An arginine near the start of the target chain offers a binder both a positive charge and a stretch of strand backbone to pair with. It belongs to the sulfur reduction protein DsrE from Thermodesulfobacteriaceae, addressed here by a 92-residue minibinder. All structures and binding effects below come from computation, and none has been measured.

Target sequence: MRFLILISSDNPEVVWNAFRISNLILDQGDQASVFLNGPSVAYQKIDSQRFPIRKLARDLVLKGGHLWA

Starting binder: MSEFSIEAELALTVPLGFGLTIVILSDSKEELKEDVERLIDYLKLFVEEDPDIPEEEKEEFIKDKKKIIMKALEKFLSSDDGSPDIFREILQ

A model of the two together, with the target as the first chain:
């Protein structure tokens, strides 16, 4: 099963939640990819201890997900 | 193993709110119905693991999102406009 997660925001919580659900999908053996649109292409700059976006994006790719922009 | 294709016979776009849009890519209506059920299951896991959603609000949150998903599915299945919106969102 294939899911595409669309991110069009630079809000750290939104981006974090998008990567969280993408990783859950991959953990269950389904396919997930994240498409970064507009402001979200800067997701590495909004990373923080509270919203560990860089780690989740790295985990996504390591689990076989794709990160598109 | 890492390959992902965005080419599909069917694409259901689900604007969940809170800035999150998920597109379900399927090759048949039967597969799409199964994918919708799996998305609902993923949302239940997502809500149960979220430390910021109060326990008393989790059930209502899931119920509201399930309504959005099922309404999108019903509209898609009864629509004579089968074109996926994913290309419009990606290309714009």
């Amino acid at each position: 099963m294939r899911f595409l997660i669309l991110i069009s925001s630079d809000n750290p919580e939104v981006v974090w939640n998008a990567f969280r659900i993408s990783n859950l999908i991959l953990d269950q053996g389904d396919q997930a990819s994240v498409f970064l649109n507009g402001p979200s292409v800067a997701y590495q700059k909004i990373d923080s201890q509270r919203f560990p976006i860089r780690k989740l994006a790295r985990d996504l790719v390591l689990k076989g997900g794709h990160l598109w922009a | 193993m890492s390959e992902f294709s965005i080419e599909a016979e069917l694409a259901l776009t689900v604007p969940l709110g809170f800035g999150l849009t998920i597109v379900i890519l399927s090759d048949s209506k039967e597969e799409l119905k199964e994918d919708v059920e799996r998305l609902i299951d993923y949302l239940k896991l997502f809500v149960e693991e979220d430390p910021d959603i109060p326990e008393e609000e989790k059930e209502e949150f899931i119920k509201d999102k399930k309504k959005i998903i099922m309404k999108a599915l019903e509209k898609f299945l009864s629509s004579d406009d089968g074109s996926p919106d994913i290309f419009r969102e990606i290309l714009q």

That arginine is Arg2. The binder's second strand pairs with the target's first, its Thr21, Val23 and Leu25 making backbone hydrogen bonds to target Leu6, Leu4 and Arg2. The binder's first helix covers target Phe3, Ile21, Leu24 and Ile25. Each mutant changes the binder and is compared with the template, the best design up to that point.

Changing leucine 91 to methionine is predicted to leave binding about the same. Leu91, in the third helix, has no steady target contact, and methionine only grazes target Phe35. The template stays.

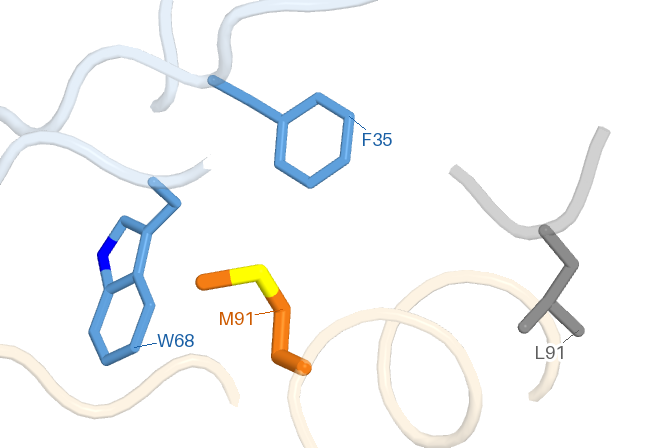
Leucine 91 to methionine near target Phe35 and Trp68, the old binder overlaid on the new pose, with the old side chain gray, the new one orange and target residues blue. In every panel, a dashed line is a polar contact in that particular model; some don't hold up in repeat predictions, and the text doesn't count them.

Alanine 8 to valine, leucine 25 to proline and leucine 39 to valine are together computed to be strongly unfavorable. In the template, Ala8 brushes target Arg2, Leu25 pairs with it, and Leu39 rests on target Phe3. The mutant cannot be placed reliably on the target. Proline lacks the backbone NH used in strand pairing, making it a likely but unproven cause. All three are dropped.

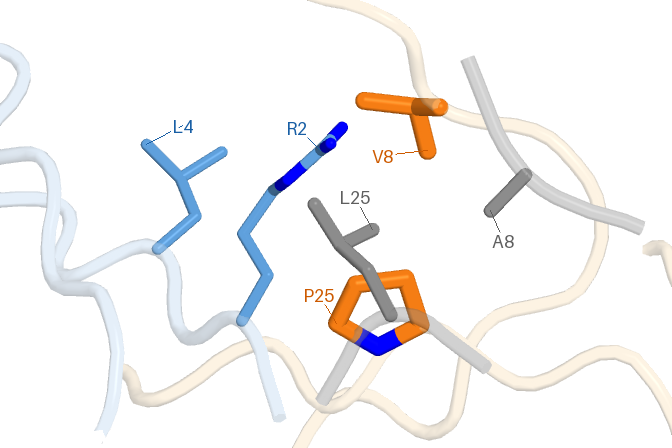
Leucine 25 to proline and alanine 8 to valine, with target Arg2 and Leu4.

Valine 23 to aspartate, arginine 38 to asparagine and tyrosine 42 to isoleucine are computed to be neutral as a set. Asp23 keeps the backbone bond to target Leu4 but loses contact with Leu6. Asn38 replaces a salt bridge to target Asp30 with a hydrogen bond. Ile42 gives up target Phe3 and Asp30 while gaining Ile21 and Leu24. Gains and losses may cancel, and the template stands.

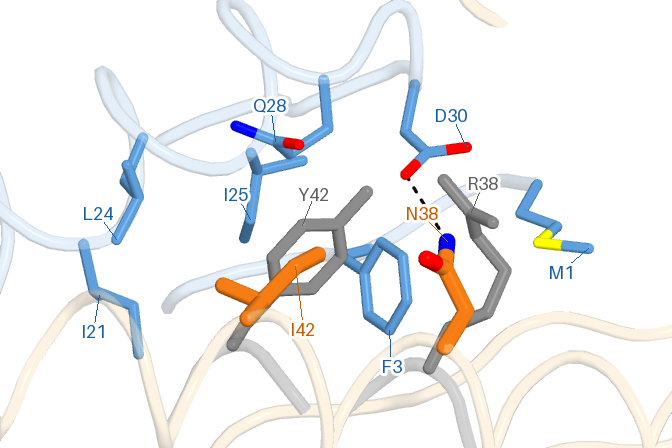
Tyrosine 42 to isoleucine and arginine 38 to asparagine, with target Met1, Phe3, Ile21, Leu24, Ile25, Gln28 and Asp30.

With valine 23 to isoleucine, predicted binding hardly moves. The strand pairing survives, and the larger side chain touches target Leu4 as well as Leu6. Extra contact need not bring extra benefit, and valine stays.

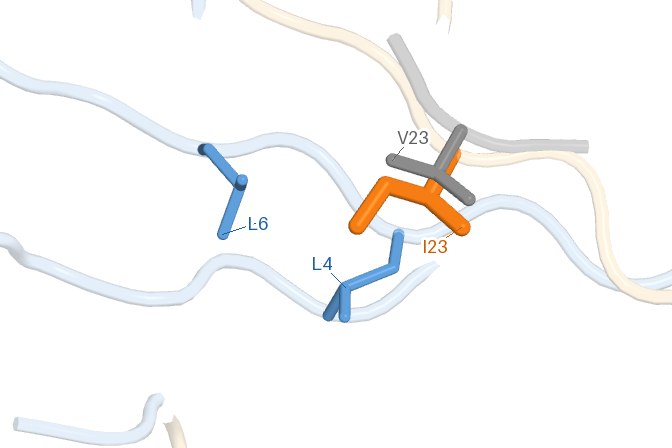
Valine 23 to isoleucine beside target Leu4 and Leu6.

The next mutant combines isoleucine 24 to methionine, leucine 43 to phenylalanine and glutamate 89 to proline, with no clear computed effect. Met24 lies against target Phe3 as isoleucine does. Phe43 has less contact with target Ile21 than leucine, and Pro89 loses a faint touch on target Leu6. None is kept.

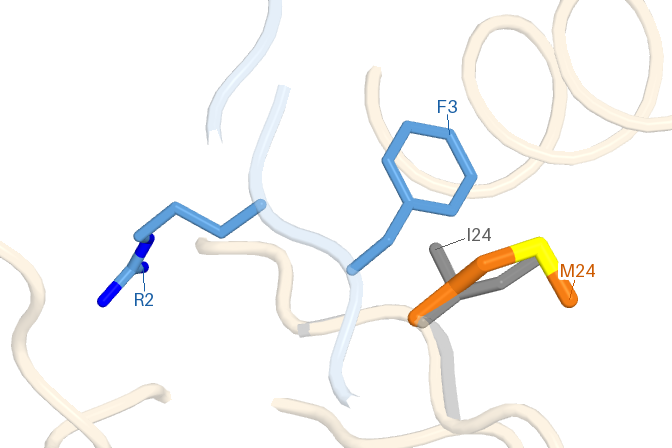
Isoleucine 24 to methionine, with target Arg2 and Phe3.

Phenylalanine 4 to tyrosine, leucine 20 to phenylalanine and isoleucine 22 to valine are together predicted to strengthen binding. Leu20, in the loop before the paired strand, reaches only target Ala18. The broader phenylalanine ring spreads across Ile5, Val14, Asn17, Ala18 and Ile21, a largely nonpolar patch. The other positions lose contact: Tyr4 retains only target His66, and Val22 lets go of target Phe3 and Ile21. The new ring is a plausible source of the gain, though it is not isolated here. This mutant becomes the template.

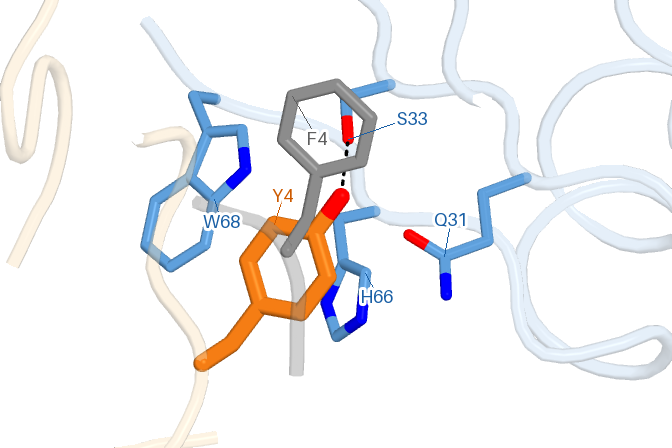
Phenylalanine 4 to tyrosine with target Gln31, Ser33, His66 and Trp68, the old binder overlaid on the new pose.

Methionine 1 to serine is computed to be favorable. Neither residue at the binder's tip holds a steady target contact, so the contacts do not explain the result. Ser1 joins the template.

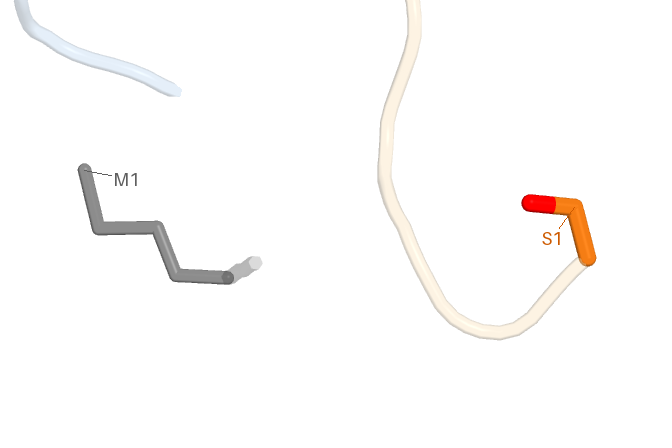
Methionine 1 to serine, the old binder overlaid on the new pose, with no target residue close enough to draw.

Aspartate 35 to glycine, tyrosine 42 to leucine and leucine 91 to methionine are jointly predicted to strengthen binding. Gly35 loosens contact with target Met1. Leu42 gives up the hydrogen bond to target Asp30 but still covers Phe3, Leu24, Ile25 and Gln28, a mostly greasy surface suited to an aliphatic side chain. Met91 now settles against target Phe35. Elsewhere, binder Tyr4 gains target Trp68 and binder Val22 gains target Ile5. Credit cannot be divided, and all three changes are carried forward.

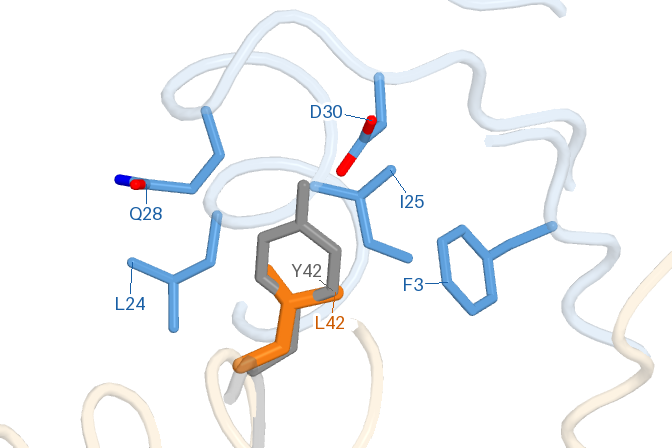
Tyrosine 42 to leucine, with target Phe3, Leu24, Ile25, Gln28 and Asp30.

Little predicted difference follows from tyrosine 4 to phenylalanine, glutamate 7 to aspartate and phenylalanine 20 to leucine. Phe4 loses a hydrogen bond to target Ser33 and contact with His66, but keeps Trp68 and adds Leu4 and Phe35. Asp7 preserves the backbone bond to target Arg2. Leu20 again reaches only target Ala18, so a ring at position 20 appears dispensable, at least in this company. The template is retained.

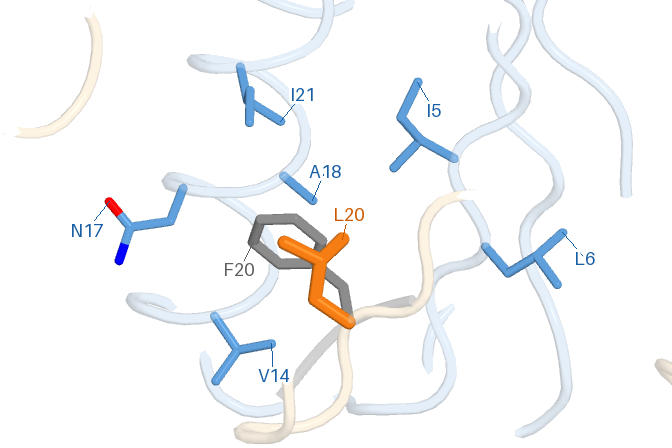
Phenylalanine 20 to leucine, with target Ile5, Leu6, Val14, Asn17, Ala18 and Ile21.

Glutamate 7 to arginine, leucine 25 to glutamine and phenylalanine 46 to leucine are predicted to weaken binding greatly. Arg7 loses the backbone bond to target Arg2 and puts a like charge beside it. Gln25 keeps the strand pairing, though with a polar side chain. Leu46 holds target Arg20, Ile21 and Leu24 but no longer reaches Asn17. Binder Tyr4 also leaves target His66 and Trp68. Charge repulsion may contribute, but any of the three could be responsible, and all are discarded.

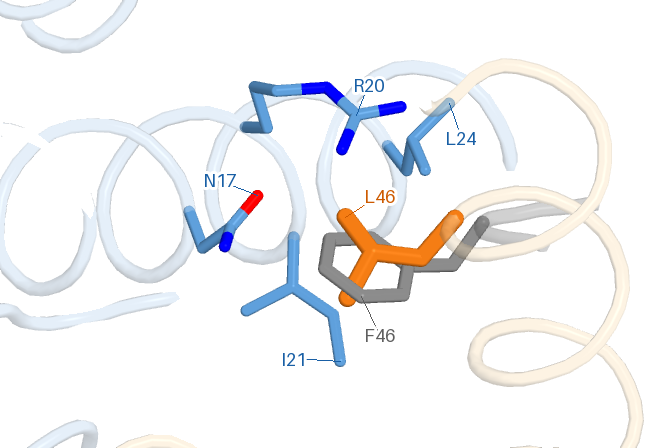
Phenylalanine 46 to leucine, with target Asn17, Arg20, Ile21 and Leu24.

A mutant with aspartate 27 to tryptophan, arginine 38 to methionine and aspartate 52 to tryptophan is computed to be unfavorable. These changes remove salt bridges to target Arg2, Asp30 and Arg50, respectively. Trp52 gains contact with target Trp16, and binder Glu9 picks up Arg2, but this apparently fails to compensate for the lost charge pairs. The template stays.

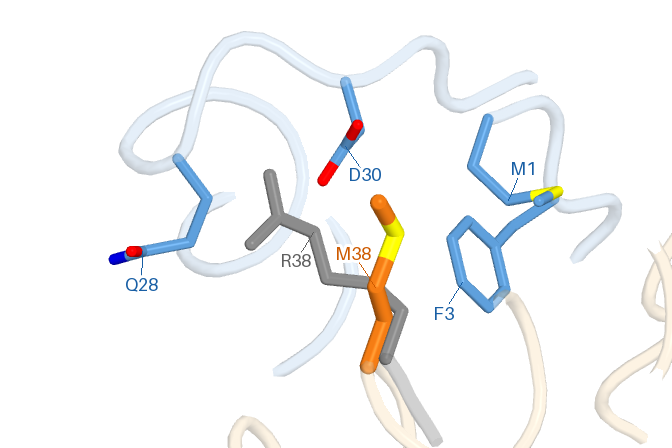
Arginine 38 to methionine, with target Met1, Phe3, Gln28 and Asp30.

On its own, phenylalanine 20 to glutamate is predicted to weaken binding. Glutamate still touches target Ile5 and Ala18 but loses Val14, Asn17 and Ile21. Since leucine is tolerated in an earlier mutant with even less contact, the likelier cost is placing a carboxylate against a nonpolar patch. Phe20 remains.

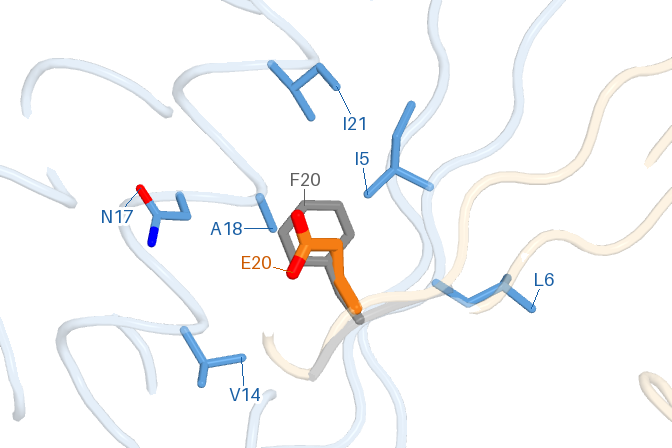
Phenylalanine 20 to glutamate, with target Ile5, Leu6, Val14, Asn17, Ala18 and Ile21.

Isoleucine 6 to valine, valine 22 to isoleucine and methionine 91 to valine leave computed binding much as it is. Val6 gains target Trp68, Ile22 trades target Ile5 for light contact with Phe3, Leu4 and Ile21, and Val91 still meets target Phe35. These positions seem to tolerate nonpolar exchanges, and the template is unchanged.

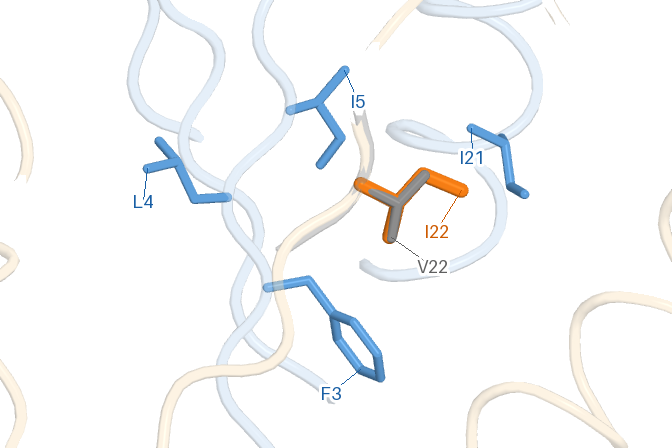
Valine 22 to isoleucine, with target Phe3, Leu4, Ile5 and Ile21.

Glutamate 3 to serine, aspartate 27 to leucine and glutamate 31 to phenylalanine are computed to be about neutral. Position 3 has no steady target contact either way. Asp27 and Glu31 each form a salt bridge with target Arg2, and both bridges disappear. Binder Glu9 forms one instead, which may explain the tolerance. The changes are not adopted.

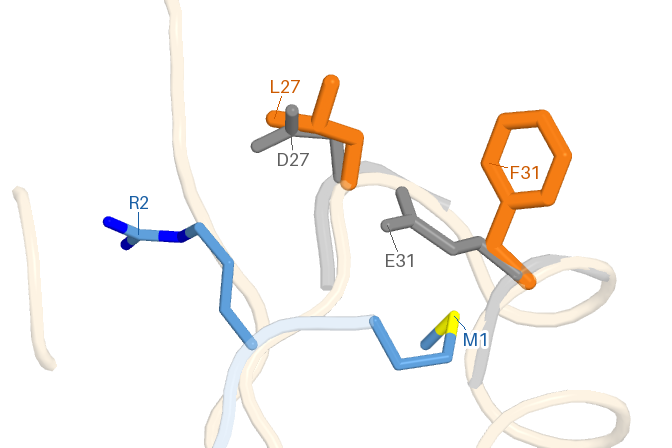
Glutamate 31 to phenylalanine and aspartate 27 to leucine, with target Met1 and Arg2.

Isoleucine 6 to tyrosine, phenylalanine 20 to alanine and aspartate 52 to proline are together computed to be unfavorable. Tyr6 finds no steady partner, Ala20 only skims target Leu6, Val14 and Ala18, and Pro52 forfeits the salt bridge to target Arg50. A methyl group is probably too small for the patch, although the lost bridge may also matter. The template holds.

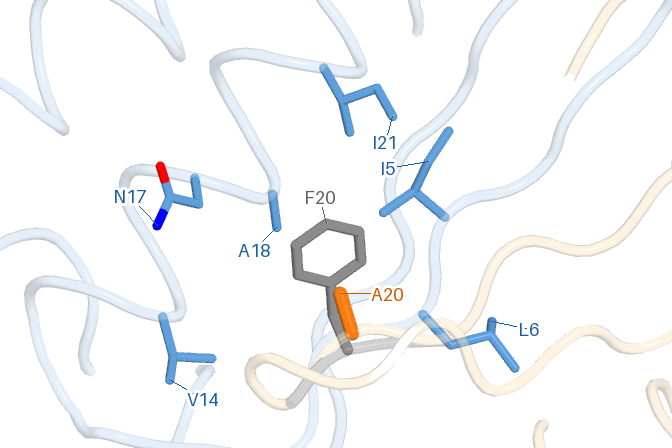
Phenylalanine 20 to alanine, with target Ile5, Leu6, Val14, Asn17, Ala18 and Ile21.

Combining glutamate 7 to serine, phenylalanine 20 to alanine and aspartate 52 to threonine is predicted to weaken binding. Ser7 loses the backbone bond to target Arg2, and Ala20 meets only target Ala18. Thr52 removes a like charge near target Glu13, but also the bridge to Arg50. Both Ala20 mutants lack Asp52, so those effects cannot be separated. This mutant is set aside.

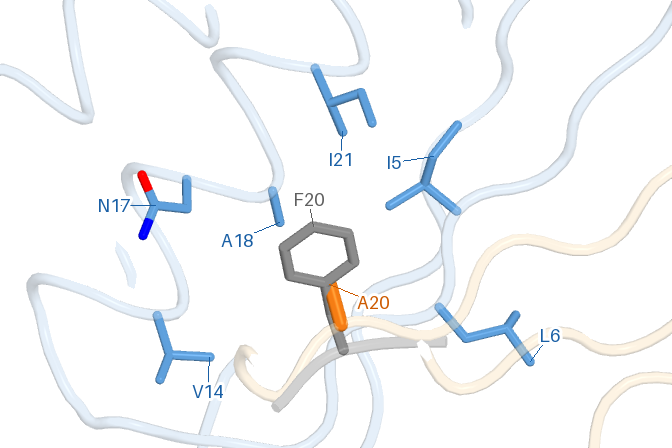
Phenylalanine 20 to alanine, shown against target Ile5, Val14, Asn17, Ala18 and Ile21.

The best design overall is therefore the template carrying Ser1, Tyr4, Phe20, Val22, Gly35, Leu42 and Met91. It is predicted to bind far more strongly than the starting binder, with a confidently modelled interface.

Final binder: SSEYSIEAELALTVPLGFGFTVVILSDSKEELKEGVERLIDLLKLFVEEDPDIPEEEKEEFIKDKKKIIMKALEKFLSSDDGSPDIFREIMQ

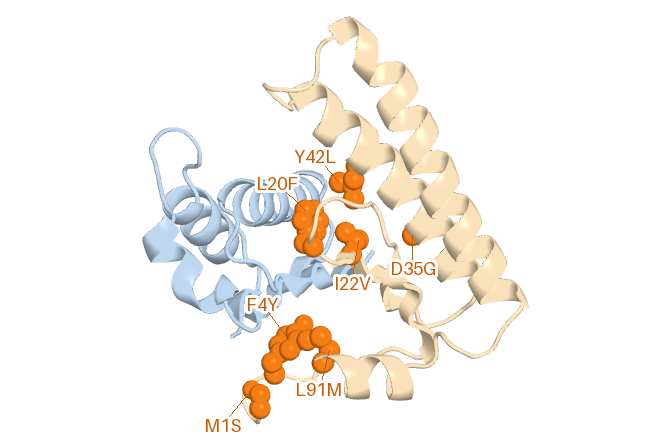
The whole final complex, with the target pale blue, the binder pale orange and side chains that differ from the start as orange spheres.

For this target, the predictions favor a paired strand flanked by nonpolar side chains. Binder positions 21, 23 and 25 supply backbone bonds to target Leu6, Leu4 and Arg2. Position 20 suits a large hydrophobic residue, phenylalanine or possibly leucine, over the patch around target Ala18. Binder Ile24, Leu39, Leu42 and Phe46 cover target Phe3 and the adjoining helix, while an aromatic residue at 4 and a nonpolar one at 91 reach target Trp68 and Phe35.

Around this core, the predictions favor complementary charges: an acidic partner for target Arg2, whose exact position seems flexible, binder Asp50 and Asp52 for target Arg20 and Arg50, and binder Arg38 or a hydrogen-bond donor for target Asp30. The clearest thing to avoid is a negative charge at position 20. Alanine there, proline in the paired strand, a positive charge beside target Arg2 and the loss of binder Asp52 also look risky, though each appears only alongside other changes.